# Side-chain replacements in a minibinder against a PilZ domain-containing protein

The target was a PilZ domain-containing protein from Thalassoglobus.

Target sequence: MSSSSKSTSETSTPVCRRKGERSPLPVEVKILVAERAISGIVRDVTMDTKGGGHAIGISLMHFEPLSVDSEYVCQTVTQVKQLPGEFKVQVRWCRYFEDEAFVSGGIIQ

Starting binder sequence: QNSRSERREELLKIYLAIYQVISFRRQGRLEEFRELLDKLKKNPVAREFMERYGERFDFFEPPQPEGFPFDEFDRFFRRFFRDFLRQ

Folding the sequences together gives this model.
């Protein structure tokens, strides 16, 4: 019986390192909110280091708040390799940026 | 003056263009970097941002990918964003 620490310190899992590197990906998008499209930009994406170059995480800037845990359809204005022309984002966080501008982060579904 | 949405879209495009300049430089795509930077310098709003903060961020020699101070850049661009929308 170990008295120095709980066994929880030995229960690290290799899969806990699913975070990929953040990469700038400056892409203009339209974000569908309710039945409107609002303008936004992708700031950066997190690429799946195991999945061969597909984005799994994303950061956005936009001009109205998005709801955490909600999903939004985004449409790229220009084609890029890292994102399909249309994709869904589940918003994980949203913060005020400045003057009605917001930044958010999420998971590409 | 009620063109606030148009001014916001202009700011988004400038923000995106500056990110792209940084991205081309970090990738070593120097011809695309120079072409975009030259185009950006012709935009009066982007030029004003670069005159105020360009030395601080050294757009001509971008840091390593993990080293660019994105959070600091965003803070300075937020200040500029606010000032531009007040005009």
């Amino acid at each position: 019986m170990s008295s120095s620490s709980k066994s929880t310190s030995e229960t690290s899992t290799p899969v806990c390192r699913r975070k990929g590197e953040r990469s700038p990906l400056p892409v203009e998008v339209k974000i569908l909110v309710a039945e409107r499209a609002i303008s936004g930009i992708v700031r950066d994406v997190t690429m799946d280091t195991k999945g061969g170059g597909h984005a799994i995480g994303i950061s956005l800037m936009h001009f109205e708040p998005l709801s955490v845990d909600s999903e939004y359809v985004c449409q790229t204005v220009t084609q890029v390799k890292q994102l399909p022309g249309e994709f869904k984002v589940q918003v994980r966080w949203c913060r005020y940026f400045e003057d009605e501008a917001f930044v958010s982060g999420g998971i590409i579904q | 003056q009620n063109s606030r949405s148009e001014r916001r879209e202009e700011l988004l495009k400038i923000y995106l263009a500056i990110y792209q300049v940084i991205s081309f430089r970090r990738q070593g795509r120097l011809e695309e970097f120079r072409e975009l930077l030259d185009k950006l310098k012709k935009n009066p709003v982007a030029r004003e941002f670069m005159e105020r903060y360009g030395e601080r961020f050294d757009f001509f020699e971008p840091p390593q990918p993990e080293g660019f101070p994105f959070d600091e850049f965003d803070r300075f661009f937020r200040r500029f964003f606010r000032d531009f929308l007040r005009q």

All structures and binding outcomes here were predicted by computation, and none was measured in an assay.

## 1. Q1->H and F70->L

With Q1->H and F70->L, the binder was expected to bind more tightly than the starting design. In binder helix 4, F70 had rested on target P24; leucine kept that contact and also reached R22 in the same loop. Binder Y19, I22 and S23 joined in around P24, while binder R8, L12 and L16 lost some packing. The smaller side chain may have let this loop settle closer. Position 1 had no steady contact before or after, but neither replacement was tested alone. Both were carried forward in the new incumbent, the best design so far.

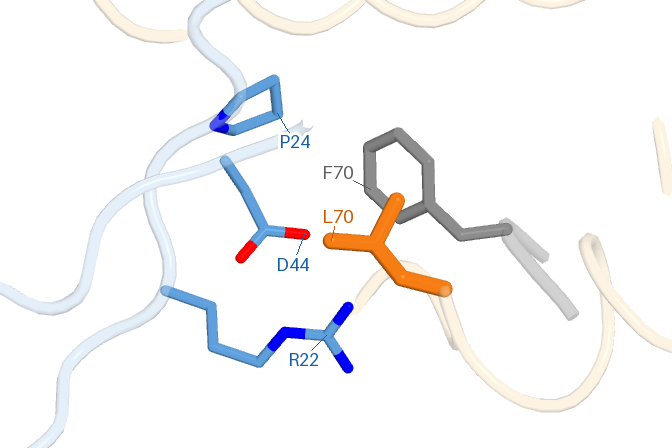
F70->L near target R22, P24 and D44, with the old side chain gray, the new one orange and target residues blue. These views use one predicted model apiece and draw its polar contacts as dashes; some don't hold up in repeat predictions, and the text doesn't count them.

## 2. L16->Y

The computed call for L16->Y was that binding went down. L16, in binder helix 1, had packed against I41 on a target strand. Tyrosine brought a larger ring and a polar hydroxyl, but the design had no reliable pose, so the contacts could not explain the decline. The incumbent stayed.

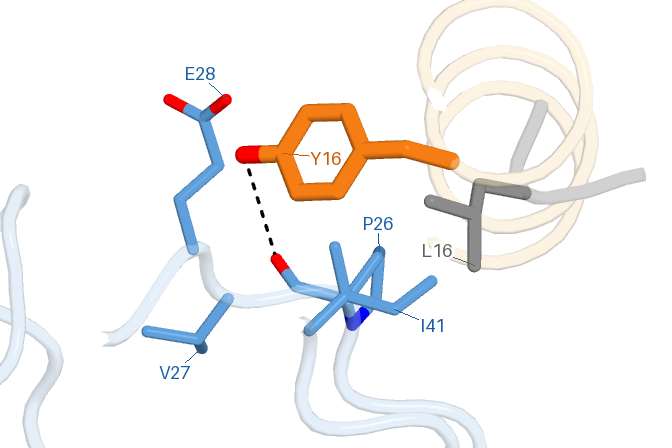
L16->Y beside target P26, V27, E28 and I41.

## 3. L16->Y, P65->I and L85->S

The variant with L16->Y, P65->I and L85->S was predicted to be a far weaker binder than the incumbent. Binder L16 had touched target I41, binder L85 had lain against target D99, and the binder's loop residue P65 had no steady partner. The complex could not be modelled with confidence. Shortening L85 may have removed useful packing, and losing proline may have loosened the loop. None was kept.

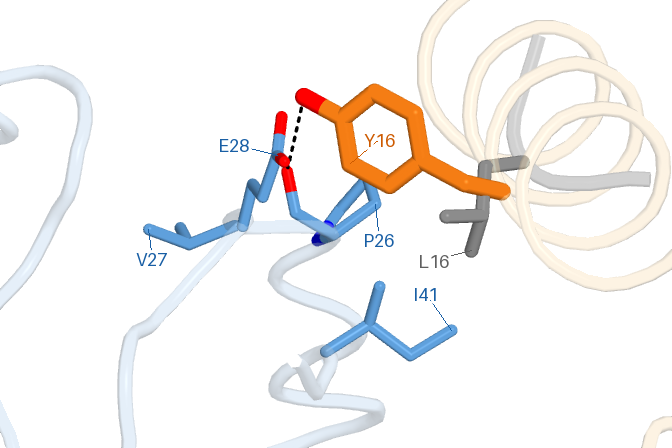
L16->Y with target P26, V27, E28 and I41.

## 4. R4->Q, L16->Y and Q20->W

Due to R4->Q, L16->Y and Q20->W together, the modelled interaction was severely undermined. Along binder helix 1, R4 had formed a salt bridge with target D99, L16 had met target I41, and Q20 had leaned on target P26. Neutral glutamine could not preserve the charge pair, and two bulky rings a turn apart may have crowded each other. No dependable pose emerged, and the design was dropped.

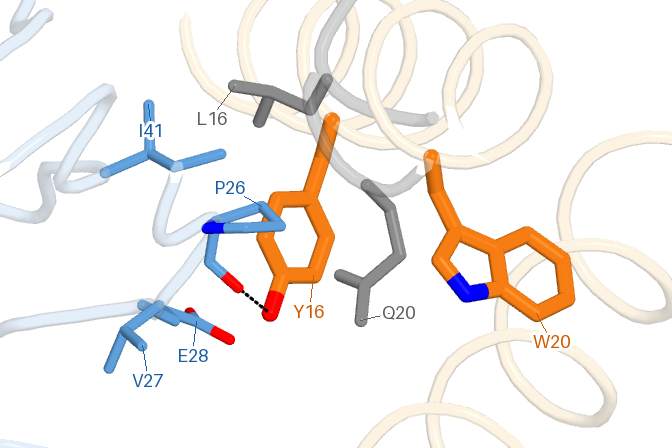
L16->Y and Q20->W near target P26, V27, E28 and I41.

## 5. L11->V and A17->D

L11->V and A17->D left the design a weaker binder in the prediction. Neither helix 1 residue had steadily touched the target, and the new placement was uncertain, so contacts offered no explanation. Valine and aspartate suit helices less well than leucine and alanine, which suggested a cost to the binder's own fold. Both were discarded.

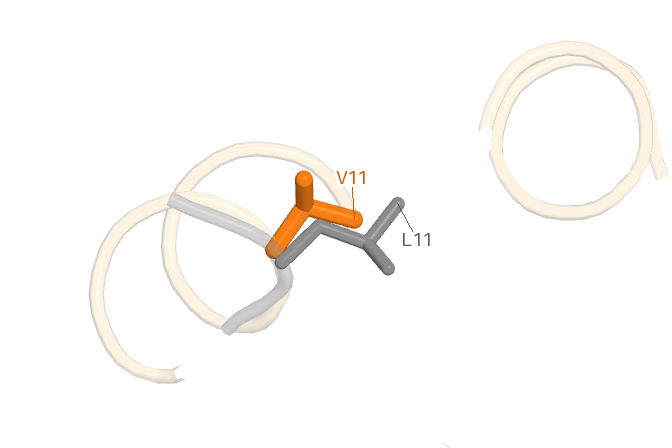
L11->V laid onto the earlier design's pose, with no target residue close enough to draw.

## 6. Y15->F

With Y15->F, the binder was expected to bind much less tightly. Y15, in binder helix 1, had hydrogen-bonded to target R43 and packed against R43, M61 and F97, all on strands. Phenylalanine retained the ring and removed only the hydroxyl. Although the variant gave no trustworthy pose, this isolated change suggested that the hydrogen bond mattered greatly. Tyrosine stayed.

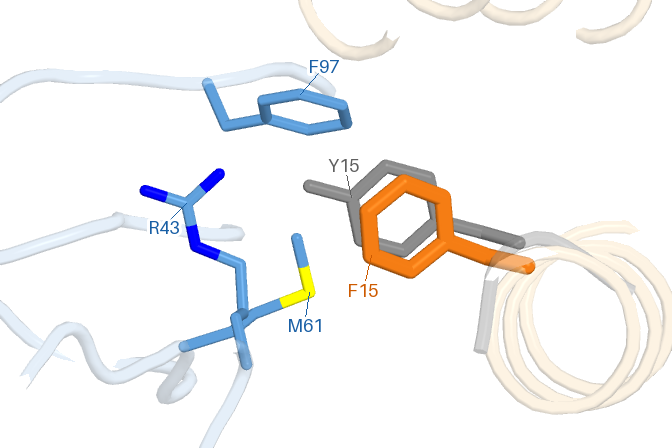
Y15->F laid onto the earlier design's pose, beside target R43, M61 and F97.

## 7. Y15->R, D74->E and L85->Q

For Y15->R, D74->E and L85->Q, the computed call was a steep fall in binding. Binder Y15 and D74 had both held target R43, by a hydrogen bond and a salt bridge respectively, while binder L85 had packed on target D99. Arginine at 15 would put positive charge beside R43, and the longer glutamate might have misaligned the salt bridge. With no secure pose, these remained inferences. The incumbent stood.

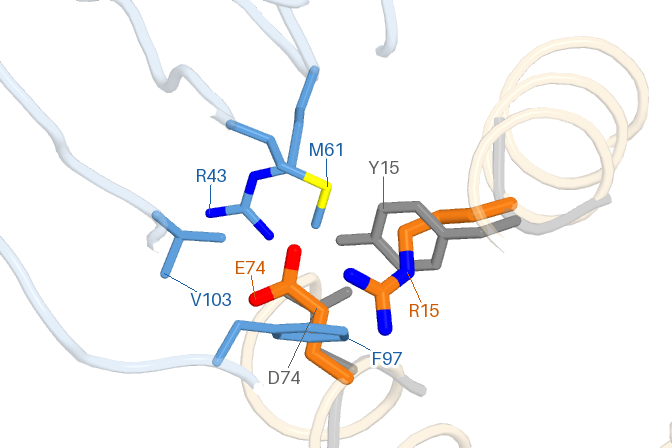
Y15->R and D74->E laid onto the earlier design's pose, near target R43, M61 and F97.

## 8. R4->M

The R4->M variant was predicted to be a weaker binder than the incumbent. Near the start of binder helix 1, R4 had paired with D99 in an acidic target loop. Methionine is long and flexible but uncharged, so the missing salt bridge was the likely cost, though the pose was unresolved. Arginine was retained.

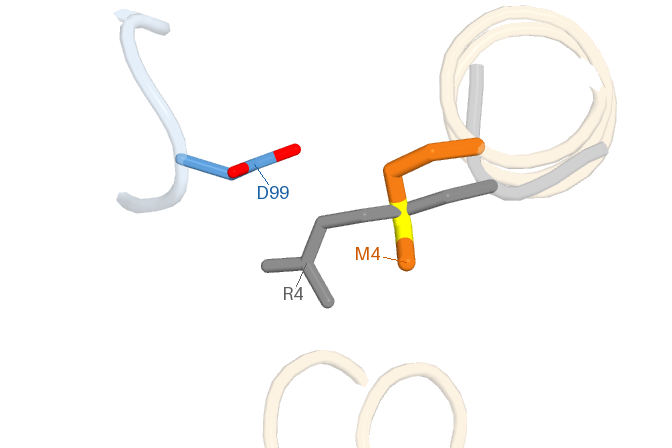
R4->M laid onto the earlier design's pose, next to target D99.

## 9. R82->Q

Due to R82->Q, the predicted interaction was undermined. R82, in binder helix 4, had lain against target E98. Glutamine shortened the side chain and removed positive charge near target E98, D99 and E100. Either change could have mattered, and the model was too uncertain to distinguish them. The replacement was not kept.

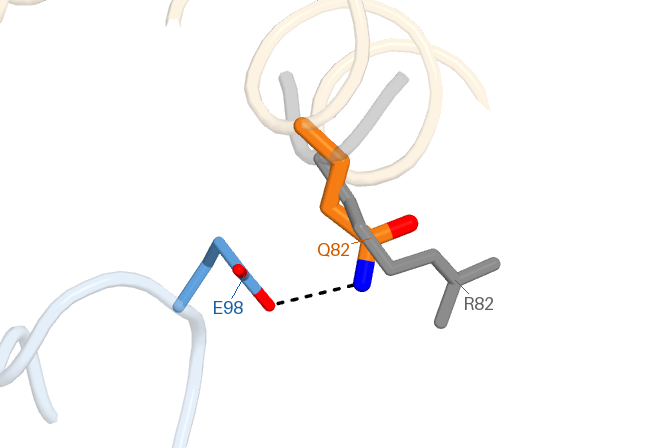
R82->Q beside target E98.

## 10. I22->A, R26->P and F81->L

I22->A, R26->P and F81->L left the design a weaker binder by computation. Binder I22 and R26 had packed on target P24, with R26 also hydrogen-bonding to the backbone of target R22; binder F81 had covered target E98. Alanine and leucine offered less surface, while proline could not donate that bond and might have distorted helix 1. No convincing pose was found, and all three were set aside.

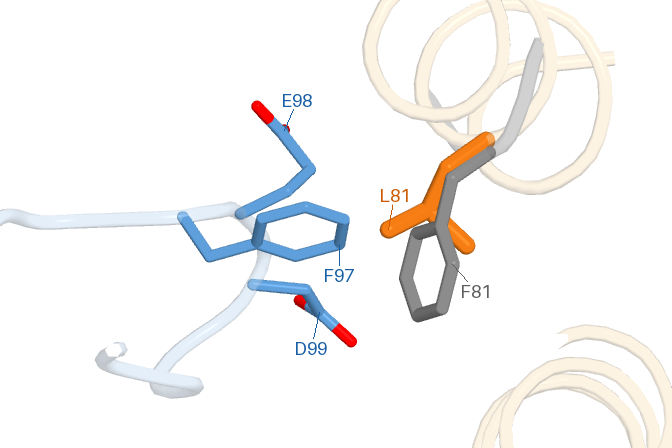
F81->L laid onto the earlier design's pose, near target F97, E98 and D99.

## 11. L16->V and Q20->L

With L16->V and Q20->L, the binder was expected to bind far less tightly. Binder L16 had reached target I41, and binder Q20 had rested on target P26. Valine may have been too short to span the gap, and leucine removed a polar group at 20. The uncertain pose left the cause open, and the incumbent remained.

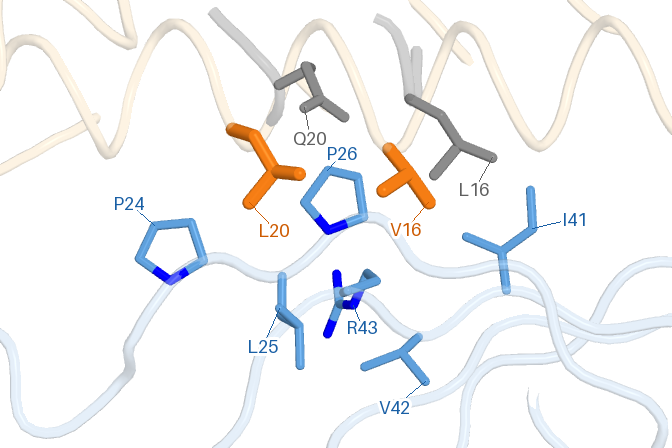
L16->V and Q20->L near target P24, P26, I41 and R43.

## 12. K13->Q and F68->I

The computed call for K13->Q and F68->I was reduced binding. Neither K13 in binder helix 1 nor F68 in a binder loop had a steady target partner, and the variant could not be placed reliably. The contacts did not explain this result. Neither replacement was adopted.

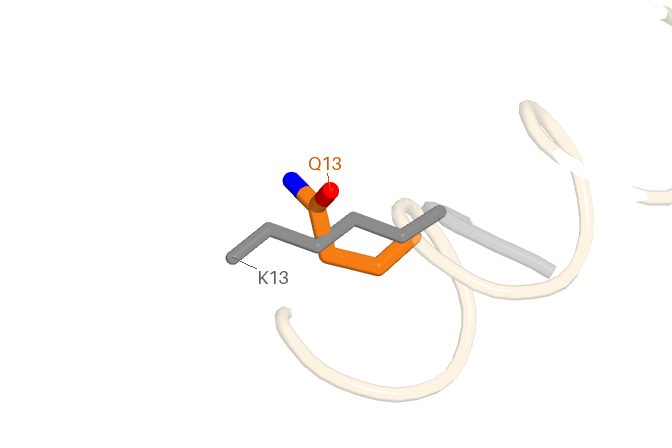
K13->Q laid onto the earlier design's pose, with no target residue near enough to show.

## 13. S23->A, P63->E and F81->W

The variant with S23->A, P63->E and F81->W was predicted to be a stronger binder than the incumbent. In binder helix 4, tryptophan kept F81's contact with target E98 and extended onto target F97, plausibly because its larger ring covered more of that strand. Helix-favoring alanine at binder position 23 still packed on target P24, though serine's hydrogen bond to that backbone was lost. Binder loop position 63 had no steady contact either way. Elsewhere, binder L12 regained target I41, and binder D74 gained a salt bridge with target R22. The credit could not be divided, and all three entered the new incumbent.

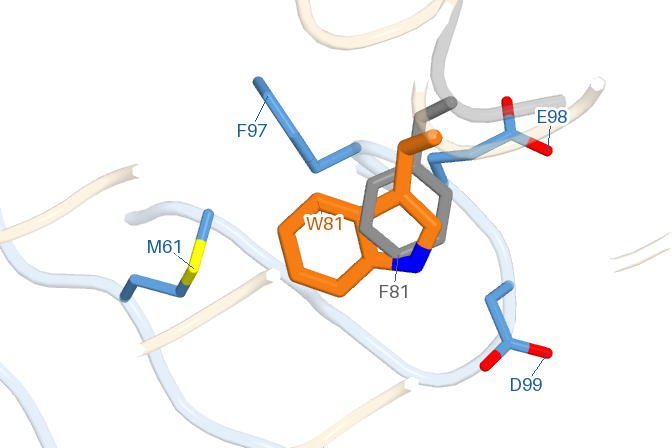
F81->W beside target M61, F97, E98 and D99.

## 14. R26->H, R78->K and L85->Q

Due to R26->H, R78->K and L85->Q, the modelled interaction was weakened. At binder position 26, the shorter histidine lost both the hydrogen bond to the target R22 backbone and the packing on target P24. In binder helix 4, K78 preserved arginine's packing and backbone hydrogen bond at target F97, while Q85 kept its contact with target D99 and added a hydrogen bond. Binder W81 also reached D99, but binder R8 lost its salt bridge there. The losses at 26 and 8 seemed to outweigh the gains, and the design was dropped.

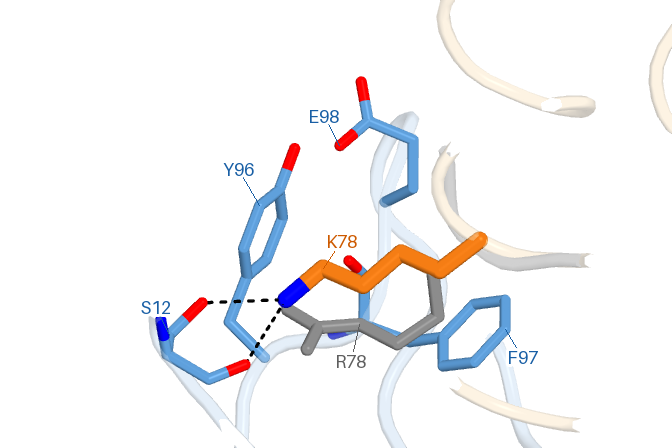
R78->K near target Y96, F97 and E98, with the old binder laid onto the new pose.

## 15. R26->D and R78->W

R26->D and R78->W left the design a much weaker binder in the prediction. These binder arginines had hydrogen-bonded to the target backbone at R22 and F97, respectively. Aspartate cannot donate such a bond, and rigid tryptophan would struggle to match arginine's reach. The swaps also made the binder more negative against a partly acidic site. No credible pose was available to check these ideas, and both arginines stayed.

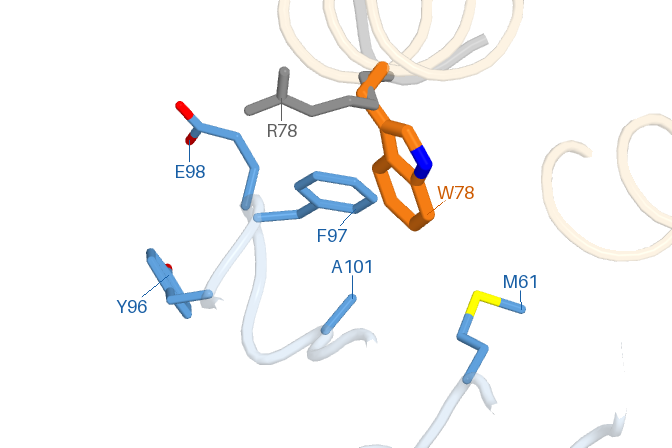
R78->W near target M61, Y96, F97 and E98.

## 16. L16->Y

With L16->Y, the binder was expected to bind more tightly. In this incumbent, binder L16 had packed on target P26 and I41. Tyrosine kept those contacts, extended along the target strand to V27 and E28, and hydrogen-bonded to the P26 backbone. Binder D74 also gained packing on target F97, and binder W81 on target D99.

The same replacement had lowered predicted binding in design 2. The backgrounds differed only by S23->A, P63->E and F81->W, which may have seated the binder so that the ring could fit. Y16 was carried forward.

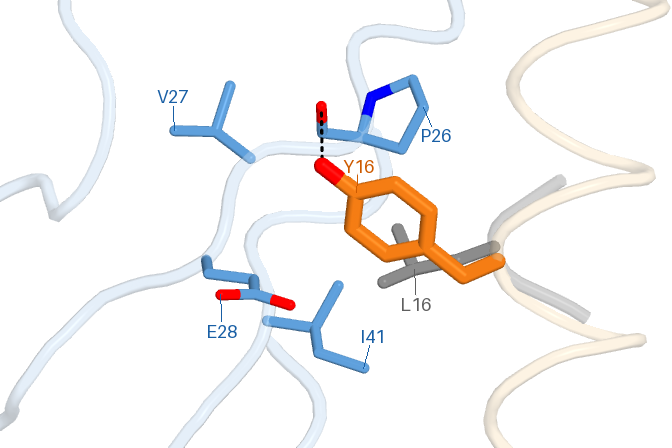
L16->Y alongside target P26, V27, E28 and I41.

## 17. L11->V and Y15->T

For L11->V and Y15->T, the computed call was sharply lower binding. Binder V11 picked up a contact with target F63. Threonine at binder position 15 touched target I41, R43 and M61, but lost tyrosine's hydrogen bond to R43 and its packing on F97. Binder Y16 also lost its backbone hydrogen bond, and binder R8 its salt bridge with target D99. Threonine's hydroxyl probably sat too near the helix to substitute for tyrosine's. The incumbent held.

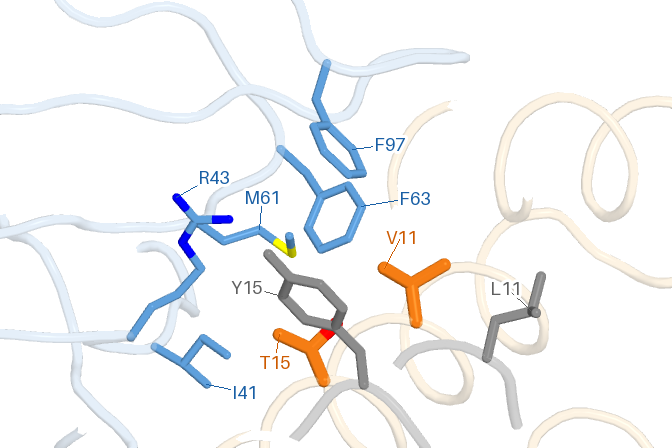
Y15->T and L11->V among target I41, R43, M61, F63 and F97.

## 18. Y15->T and R47->G

The variant with Y15->T and R47->G was predicted to be a far weaker binder than the incumbent. Binder T15 again lacked the bond to target R43 and the contact with target F97. Binder R4 switched from target D99 to E100, binder R8 lost its D99 salt bridge, and binder L70 left target P24. Position 47 had no steady target contact, though glycine may have destabilized binder helix 3. Neither replacement was kept.

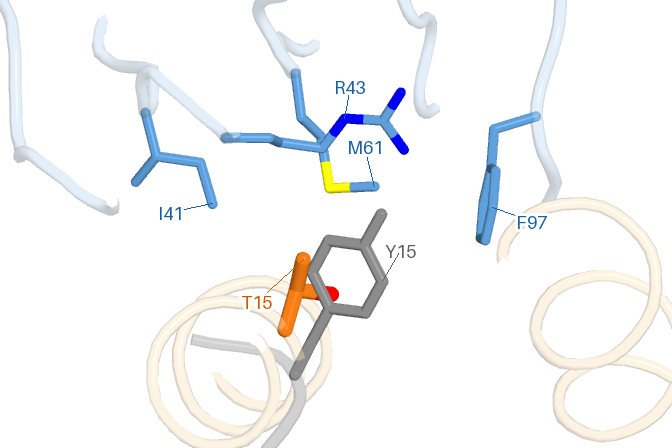
Y15->T near target I41, R43, M61 and F97.

## 19. Y15->T and D38->E

Due to Y15->T and D38->E, the predicted interaction was undermined. Position 38, in binder helix 2, made no steady target contact, and binder T15 showed the same losses at target R43 and F97. Binder R4 and R8 gave up their salt bridges with target D99, but binder R7 formed one and R4 paired with target E100. That may have softened the decline relative to the other threonine designs, whose shared losses pointed to position 15. The incumbent was unchanged.

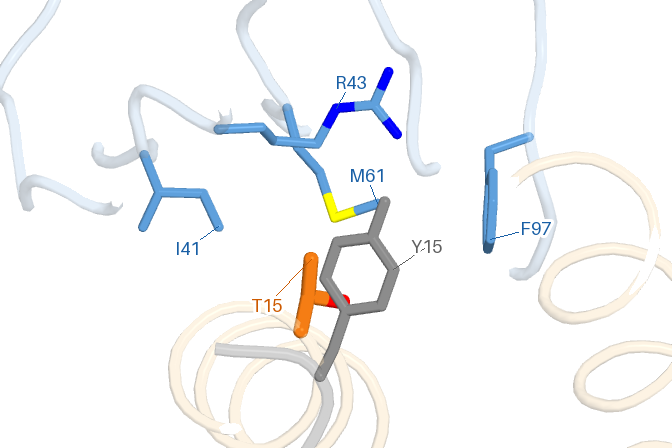
Y15->T beside target I41, R43, M61 and F97.

## The best design

Design 16 was the best overall, combining Q1->H, L16->Y, S23->A, P63->E, F70->L and F81->W. It was predicted to bind far better than the starting design, with a confidently modelled interface.

Final binder sequence: HNSRSERREELLKIYYAIYQVIAFRRQGRLEEFRELLDKLKKNPVAREFMERYGERFDFFEPEQPEGFPLDEFDRFFRRFWRDFLRQ

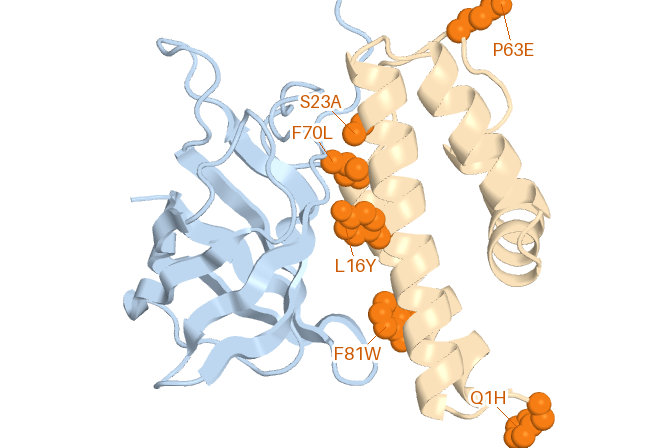
The whole final complex, with the target pale blue, the binder pale orange and side chains that differ from the start as orange spheres.

## What this target wanted from a binder

The predictions favored an interface carried by binder helices 1 and 4. Their clearest preference was tyrosine at binder position 15, with its ring against target M61 and F97 and a hydrogen bond to target R43, which binder D74 also held. Tyrosine at binder position 16 suited target P26 to E28 and I41, but only in the later background.

Around target P24, the favored design used nonpolar packing from binder Y19, I22, A23 and L70, with binder R26 reaching the target backbone. Along target F97 to E100, it combined a large aromatic at binder position 81 with positive charge from R4, R8, R78 and R82. Single replacements supported R4 and R82, whereas R26, L70, R78 and W81 were judged only in combinations.

The predictions argued against removing the hydroxyl or ring at binder position 15, neutralizing arginines that faced the acidic stretch, and shortening side chains that reached the target backbone. They also cautioned against treating positions outside the interface as free to change.